# Designing a nanobody against Alba

The site on the DNA/RNA-binding protein Alba poses a problem of mixed chemistry. Across its helical and strand surfaces, hydrophobic side chains lie among charged and polar ones. A binder must cover the former without denying the latter water or a hydrogen-bonding partner.

Target sequence: MSERRVIFVGKKPLHAYVRAVVKAMEDGDRELQLVARGATISRAVDVAEVCRRRNGHIAQGLPETVNIQHLTCESEEVDGENGARTVSVIRIDLEGVGDVPTAQED

Starting nanobody: QVQLQESGGGLVQAGGSLRLSCAASGSLLDIILMGWYRQAPGKQRELVAVIVKGKIFYADSVKGRFTISRDNAKNTVYLQMDSLRPEDTAVYYCNALLKSGLSPLYWGQGTQVTVSS

Structure prediction before any mutation:
């Protein structure tokens, strides 16, 4: 029983997270989860859409098809120094299906 | 505080159509995400469709048959369900997330869709 690989989406540029997805799926992790909180939820959605549409040079390293299997957005409590805080968290489950193309060097 | 009200569910024959509506009400609403989920008996709740930042995502099982849309002026999301199959039978829930991300995620109470063969 393996857990999905998790990629936390923060404030790095969009392409950094797309590259992380490509690398994970090249490594054989065909089921993974993007996780983002608060303001970075919007970026996690953008990462998922780039991967699903295979948009741009980096995303062309993905398997033939990338699907969103689940999307959940939950309010979660996170520990702070002076008590729990409630944040909104998105979890986007991605699945890569099909062959991984030969990478092109740049 | 936001309240979500689903409507449009019911009984329909296989091959038929239904249109679900989910109206959001409350104080000044700046909603970044609205979506539809469904839960069949004995199964976990699953994504059907979501709109976030103008991007639309569908579950593969409904792609080409279901269409999500949103009327921002009415803060209402719709799910047009065509070519219905018995396996689409479930309670359908809508949800919404406000832009701030500090608010809780809001859920409706659900509307039953039953597709007979």
């Amino acid at each position: 029983m393996s857990e999905r690989r998790v990629i936390f989406v923060g404030k790095k540029p969009l392409h950094a997270y797309v590259r992380a997805v490509v690398k994970a799926m090249e490594d054989g992790d065909r089921e993974l989860q993007l996780v983002a909180r608060g303001a970075t939820i919007s970026r996690a959605v953008d990462v998922a859409e780039v991967c699903r549409r295979r948009n741009g040079h980096i995303a062309q390293g993905l398997p033939e098809t990338v699907n969103i299997q689940h999307l959940t957005c939950e309010s979660e409590e996170v520990d702070g120094e002076n008590g729990a805080r409630t944040v909104s968290v998105i979890r986007i489950d991605l699945e890569g299906v099909g062959d991984v193309p030969t990478a092109q060097e740049d | 505080q936001v309240q979500l009200q689903e409507s449009g569910g019911g009984l329909v024959q296989a091959g038929g159509s239904l249109r679900l509506s989910c109206a959001a009400s409350g104080s000044l609403l700046d909603i970044i995400l609205m979506g539809w989920y469904r839960q069949a008996p004995g199964k976990q709740r699953e994504l059907v469709a979501v709109i976030v930042k103008g991007k639309i995502f569908y579950a593969d099982s409904v792609k080409g048959r279901f269409t999500i849309s949103r009327d921002n002026a009415k803060n209402t999301v719709y799910l047009q369900m065509d070519s219905l199959r018995p396996e689409d039978t479930a309670v359908y829930y809508c949800n919404a997330l406000l832009k701030s991300g500090l608010s809780p995620l809001y859920w409706g109470q659900g509307t039953q869709v039953t597709v007979s063969s």

All structures and effects described here are a model's predictions, plausible but never measured. Numbering runs sequentially along each chain and follows no antibody scheme.

Initially, the binder's CDR2 loop rests Val52 on target Val45 and Phe57 on target Ile68, while its Lys53 hydrogen-bonds to target Ser42 and forms a salt bridge with Asp46. In CDR3, Leu97 lies against target Ile41 and Ser88, Leu105 covers target Cys73 and Glu74, and the Ser103 backbone bonds to target Ser88.

Each design makes swaps in the baseline, the best binder so far, and is compared with it.

## Design 1

Leu33→Ile/Leu105→Ala leaves the modelled interaction about the same, so the baseline stays. In CDR1, Ile33 settles against target Cys73 and Ile90, where leucine only grazed the surface. Ala105 gives up Cys73 but keeps Glu74 and adds a backbone hydrogen bond to target Ser75. Gains and losses may cancel.

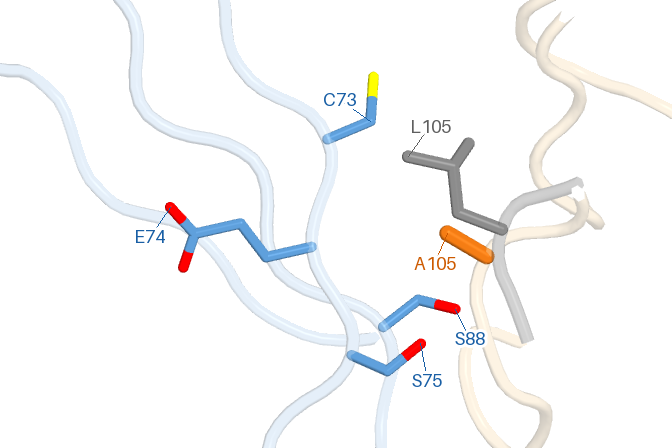
Leu105→Ala near target Cys73, Glu74 and Ser75, with the old side chain gray, the new one orange and target residues blue. Here and below, any dashes link polar atoms that lie close in one sampled model; the text follows the consensus of the predictions, so the two can differ.

## Design 2

With Phe57→Tyr/Leu105→Tyr, the modelled interaction gets much weaker. No reliable pose emerges, so explanations are tentative. Position 57 brings a hydroxyl toward hydrophobic target Ile68, and position 105 puts a rigid ring where leucine met target Cys73 and Glu74.

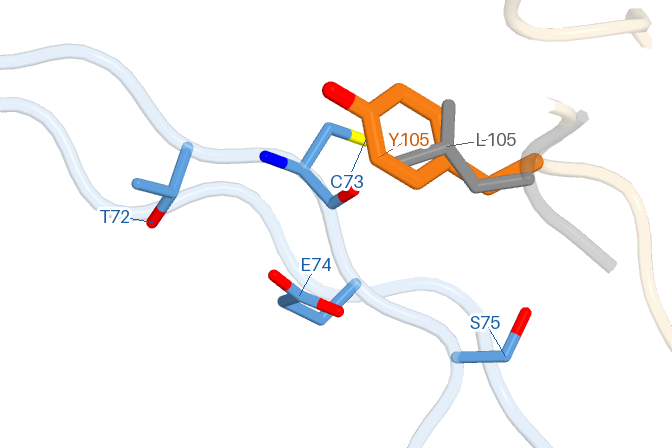
Leu105→Tyr laid onto the earlier pose, near target Cys73, Glu74 and Ser75.

## Design 3

Leu33→Met/Leu97→Pro/Leu105→Tyr also makes the modelled interaction far weaker. The binder's placement is uncertain. Besides repeating Tyr105, this design replaces the leucine touching target Ile41 and Ser88 with proline, which removes a backbone NH and could distort CDR3.

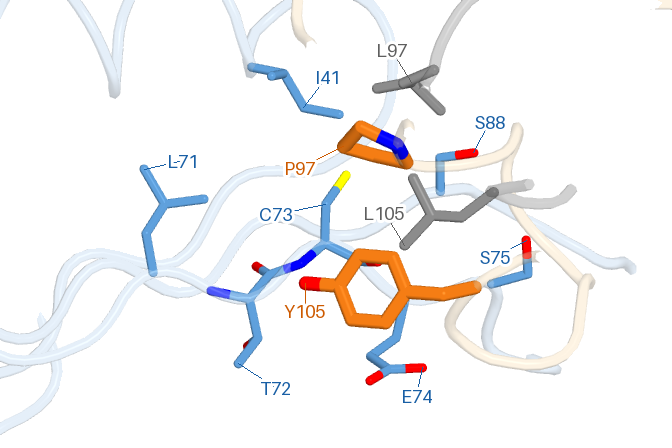
Leu105→Tyr and Leu97→Pro laid onto the earlier pose, near target Ile41, Cys73 and Ser88.

## Design 4

The modelled interaction weakens with Leu97→Phe/Leu102→Ala/Leu105→Arg. Arginine might be expected to pair with target Glu74, but there is no dependable pose to show it. Both CDR3 leucines that lay against Alba are replaced, whereas Leu102 had no consistent contact to lose.

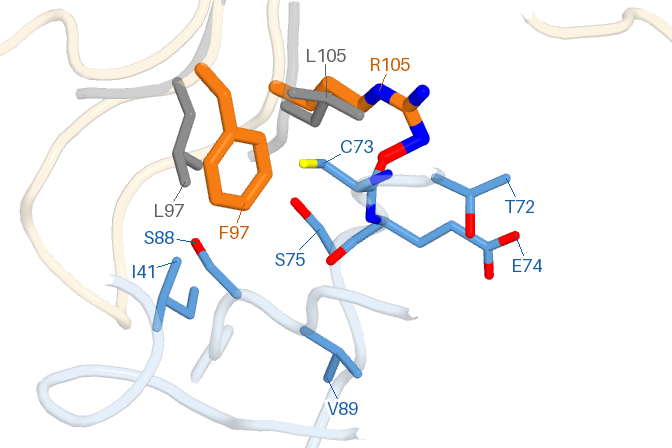
Leu105→Arg and Leu97→Phe near target Ile41, Cys73, Glu74 and Ser88.

## Design 5

Leu33→Met/Pro104→Glu produces no appreciable change in the modelled interaction, and the baseline stands. Flexible Met33 reaches target Cys73, while position 104 trades a glancing contact with target Ser75 for one with Ser88. Methionine's tolerance here points to the other swaps in design 3.

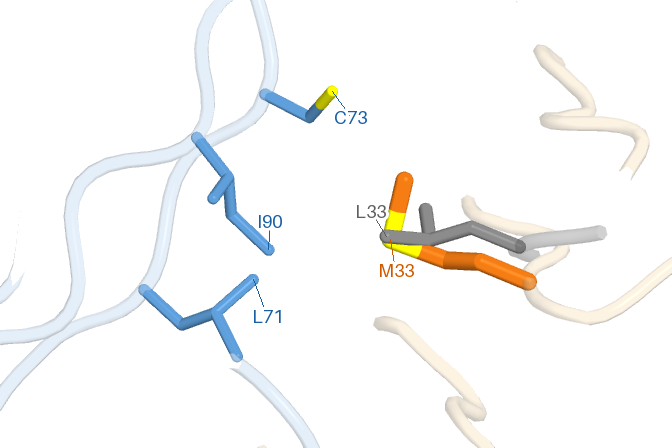
Leu33→Met near target Leu71, Cys73 and Ile90.

## Design 6

Phe57→Asn/Leu97→Ile gives a weaker modelled interaction. The pose is unresolved, but small, polar asparagine seems a poor substitute for a ring against target Ile68. Isoleucine branches closer to the backbone than leucine and may fit target Ile41 differently.

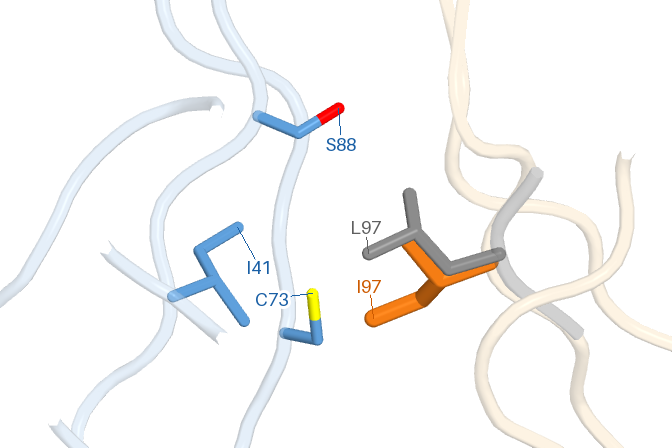
Leu97→Ile laid onto the earlier pose, near target Ile41, Cys73 and Ser88.

## Design 7

After Leu33→Ile/Lys53→His/Phe57→Gln, the modelled interaction is weaker. Without a trustworthy pose, suspicion falls on CDR2, since Ile33 was tolerated earlier. Histidine, shorter than lysine and mostly neutral, is unlikely to preserve the salt bridge to target Asp46, and glutamine offers Ile68 a polar neighbour.

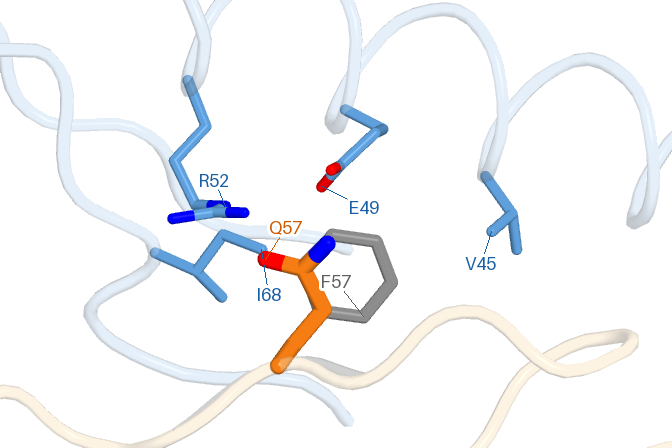
Phe57→Gln laid onto the earlier pose, near target Val45, Glu49 and Ile68.

## Design 8

Gly101→Leu/Leu105→Ile sharply weakens the modelled interaction. No convincing pose remains. Gly101 had no lasting contact, but glycine permits backbone turns that leucine resists, so CDR3 may change shape. Altered packing of position 105 against target Cys73 and Glu74 is also possible.

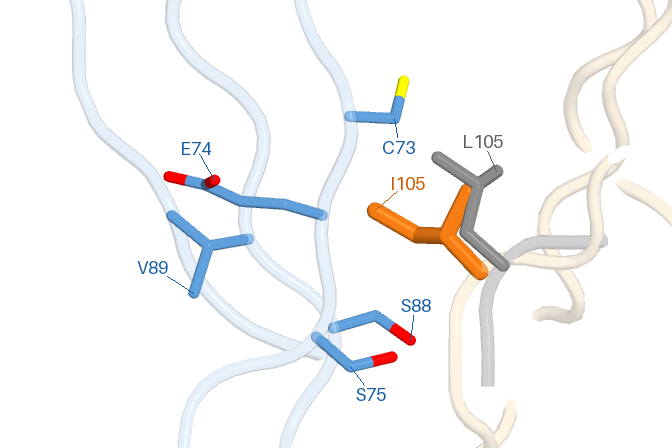
Leu105→Ile near target Cys73, Glu74 and Ser75.

## Design 9

Leu33→Phe/Pro104→Ser yields a weaker modelled interaction. Both original residues only brushed Alba and the new pose is uncertain, so contacts explain little. A ring may crowd the space by target Leu71 and Ile90 that accepted isoleucine and methionine.

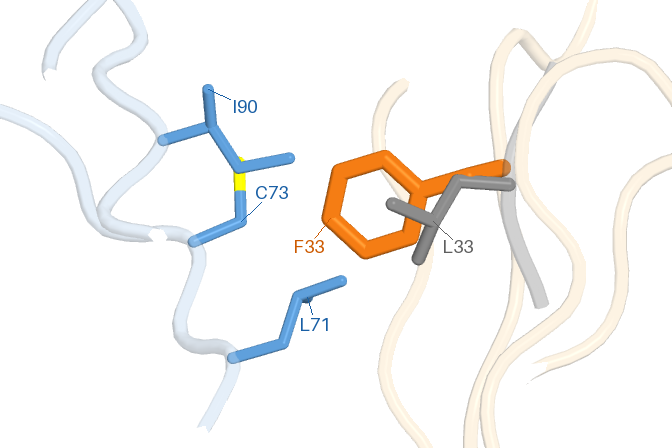
Leu33→Phe near target Leu71, Cys73 and Ile90.

## Design 10

With Val50→Met/Phe57→Ile, the modelled interaction again weakens. The binder finds no secure placement. Methionine lengthens a side chain that skimmed target Leu71, and isoleucine reshapes the one on Ile68. Both are hydrophobic, suggesting that shape matters too.

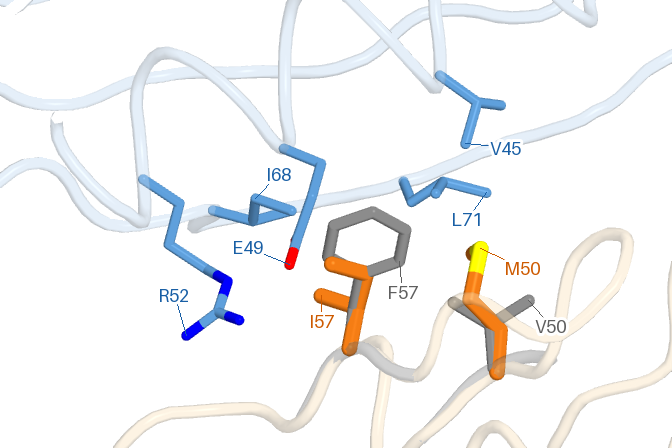
Phe57→Ile and Val50→Met laid onto the earlier pose, near target Val45, Ile68 and Leu71.

## Design 11

Lys55→Ile/Ser103→Asp makes the modelled interaction much stronger and becomes the baseline. Lys55 had no stable partner, whereas Ile55 nestles against target Val45 and Ile68, linking helix and strand. Asp103 keeps the backbone bond to target Ser88. Added hydrophobic burial is a plausible cause, though neither swap is tested alone.

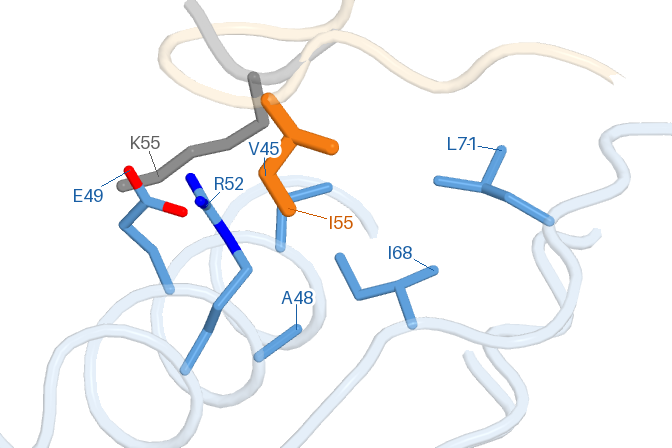
Lys55→Ile near target Val45, Glu49 and Ile68, with the old binder laid onto the new pose.

## Design 12

Lys53→Arg/Phe57→Arg/Leu102→Phe leaves the modelled interaction far weaker than the new baseline's. Binder Arg53 retains the bonds to target Ser42 and Asp46 but loses Val45, and Phe102 finds no steady partner. Phe57 now lay along target Gln69, His70 and Leu71, whereas arginine touches and hydrogen-bonds to Ile68 instead. Uncovering that strand may be the main cost.

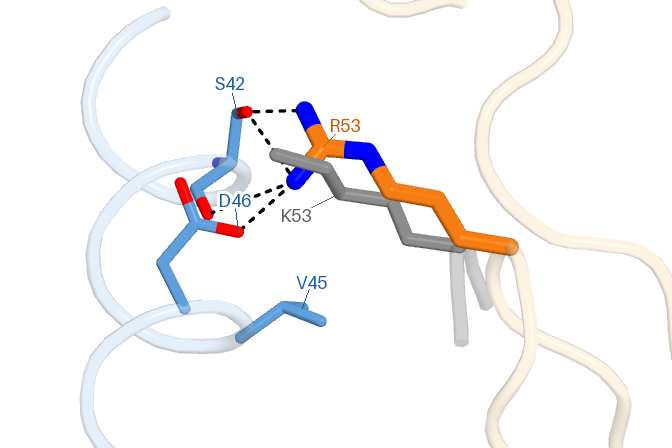
Lys53→Arg near target Ser42, Val45 and Asp46.

## Design 13

The modelled interaction gets weaker with Lys53→Thr/Leu105→Met. Short, neutral threonine loses the bonds to target Ser42 and Asp46 and scarcely reaches Val45. Met105 keeps target Cys73 but loses Glu74 and the backbone bond the baseline makes to Ser75. Either loss could account for the result.

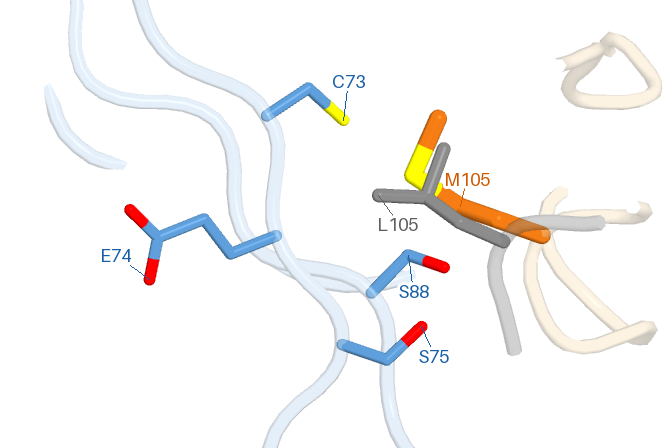
Leu105→Met near target Cys73, Glu74 and Ser75.

## Design 14

Ile32→Val/Asp103→Arg weakens the modelled interaction. In CDR1, the shorter valine no longer holds isoleucine's contact with target Ser42. Arg103 preserves the backbone bond to target Ser88, so the contacts reveal no effect of its reversed charge.

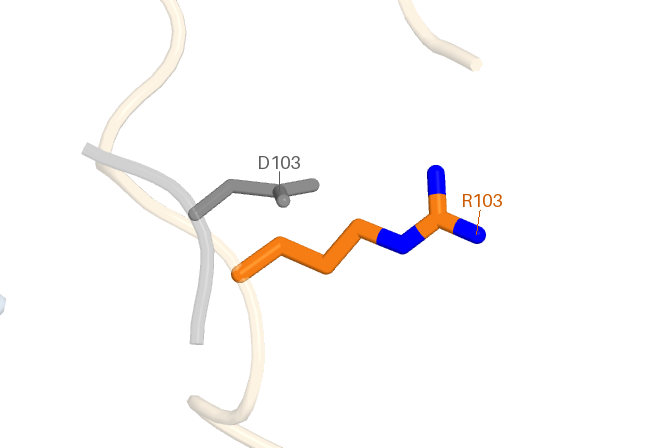
Asp103→Arg, with no target residue close enough to be drawn.

## Design 15

Under Ile55→Val/Leu105→Val, the modelled interaction holds about level, and the baseline is kept. Val55 stays on target Val45 and exchanges Ile68 for Glu49. Val105 keeps leucine's contacts and adds target Ser88. Framework Tyr37 engages target Cys73 and Glu74, perhaps offsetting Asp103's lost bond to Ser88.

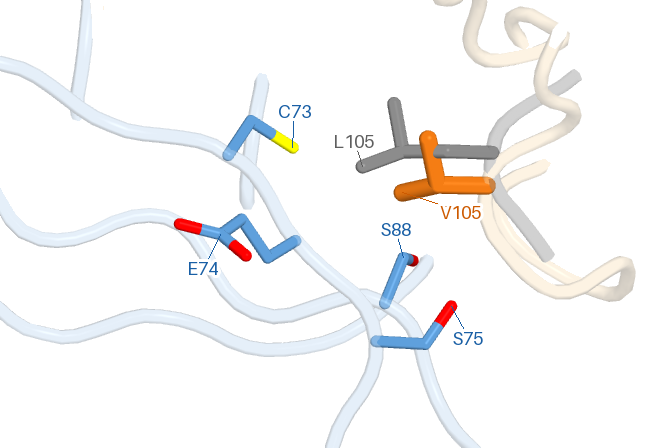
Leu105→Val near target Cys73, Glu74, Ser75 and Ser88.

## Design 16

Ile32→Phe/Lys53→Arg/Pro104→Trp strengthens the modelled interaction, and all three swaps enter the baseline. Phe32's broad ring covers target Val45 as well as Ser42. Binder Arg53 drops the Ser42 bond but keeps Val45 and the Asp46 salt bridge. Trp104 leaves target Thr86 and only grazes Ser88.

The framework joins in: Tyr37 bonds to the backbone of target Cys73 and touches Glu74, which also forms a salt bridge with binder Arg45. These gains apparently outweigh the lost contacts of Leu97 with target Ser88 and Leu105 with Ser75.

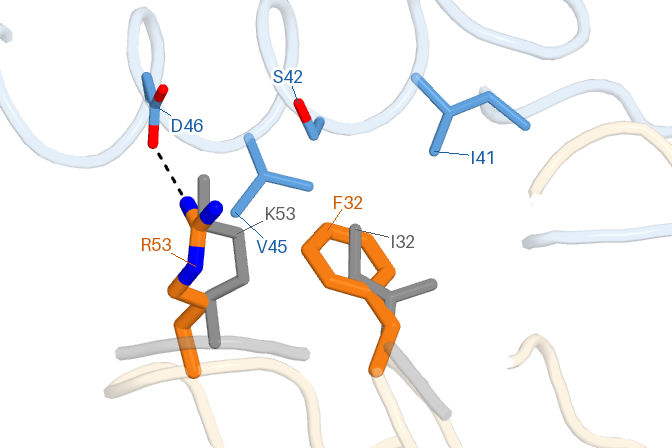
Lys53→Arg and Ile32→Phe near target Ser42, Val45 and Asp46.

## Design 17

With Phe32→Ile/Leu105→Tyr, the modelled interaction becomes much weaker. Ile32 keeps target Ser42 but releases Val45, and Tyr105 shifts from target Glu74 to Ser75 while staying on Cys73. Framework Tyr37 and Arg45 lose Glu74, and Leu47 loses target His70. The tyrosine may be prying the framework away, though the reversal at 32 could contribute.

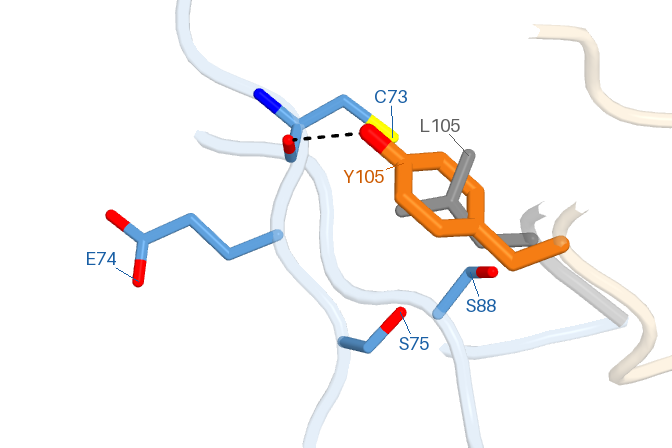
Leu105→Tyr near target Cys73, Glu74 and Ser75.

## Design 18

Gly54→Glu/Phe57→Leu gives a stronger modelled interaction and is carried forward. Leu57 retains target Ile68, His70 and Leu71, giving up Gln69, while Ile55 loses Leu71. Glu54 just brushes the target's Arg53, where glycine grazed Arg52. Charge attraction or a better leucine fit may help, but the contacts do not clearly explain the gain.

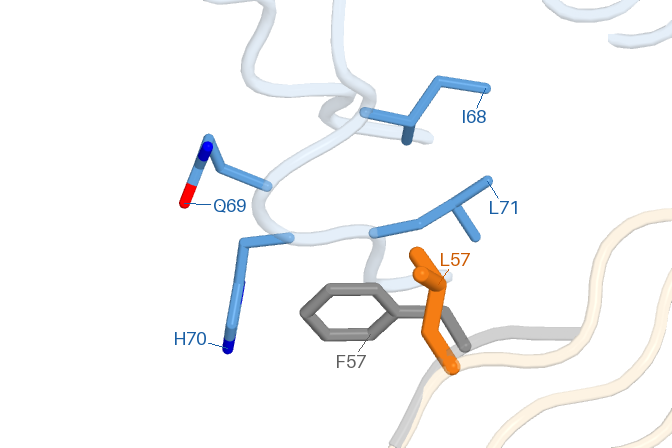
Phe57→Leu near target Ile68, Gln69, His70 and Leu71.

## The resulting binder

Design 18 is the best overall, with a confidently modelled pose and a predicted interaction far stronger than the starting one. It carries Ile32→Phe/Lys53→Arg/Gly54→Glu/Lys55→Ile/Phe57→Leu/Ser103→Asp/Pro104→Trp.

Final sequence: QVQLQESGGGLVQAGGSLRLSCAASGSLLDIFLMGWYRQAPGKQRELVAVIVREIILYADSVKGRFTISRDNAKNTVYLQMDSLRPEDTAVYYCNALLKSGLDWLYWGQGTQVTVSS

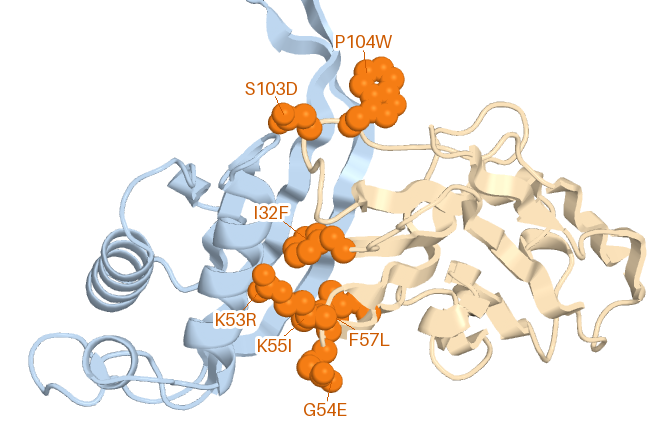
The whole final complex, target pale blue and binder pale orange, with side chains that differ from the start as orange spheres.

## What Alba asks of a binder

The predictions favor hydrophobic cover across Alba's helix and neighbouring strand: binder Phe32 and Val52 on target Val45, isoleucine or valine at 55, and leucine or phenylalanine at 57 against target Ile68, His70 and Leu71. Binder position 53 suits a long, positive side chain that reaches target Asp46.

In CDR3, they favor Leu97 on target Ile41 and a modest aliphatic residue at 105, such as leucine, valine or alanine, beside target Glu74. In the final model, binder positions 102 and 103 make backbone bonds to target Ser88, Asn95 and Tyr37 bond to the target's Cys73 backbone, and framework Arg45 pairs with Glu74.

The predictions argue against tyrosine at binder position 105, polar or charged residues at 57, neutral ones at 53, and replacing Leu97. Because swaps always come in combination, these preferences remain inferences from recurring patterns.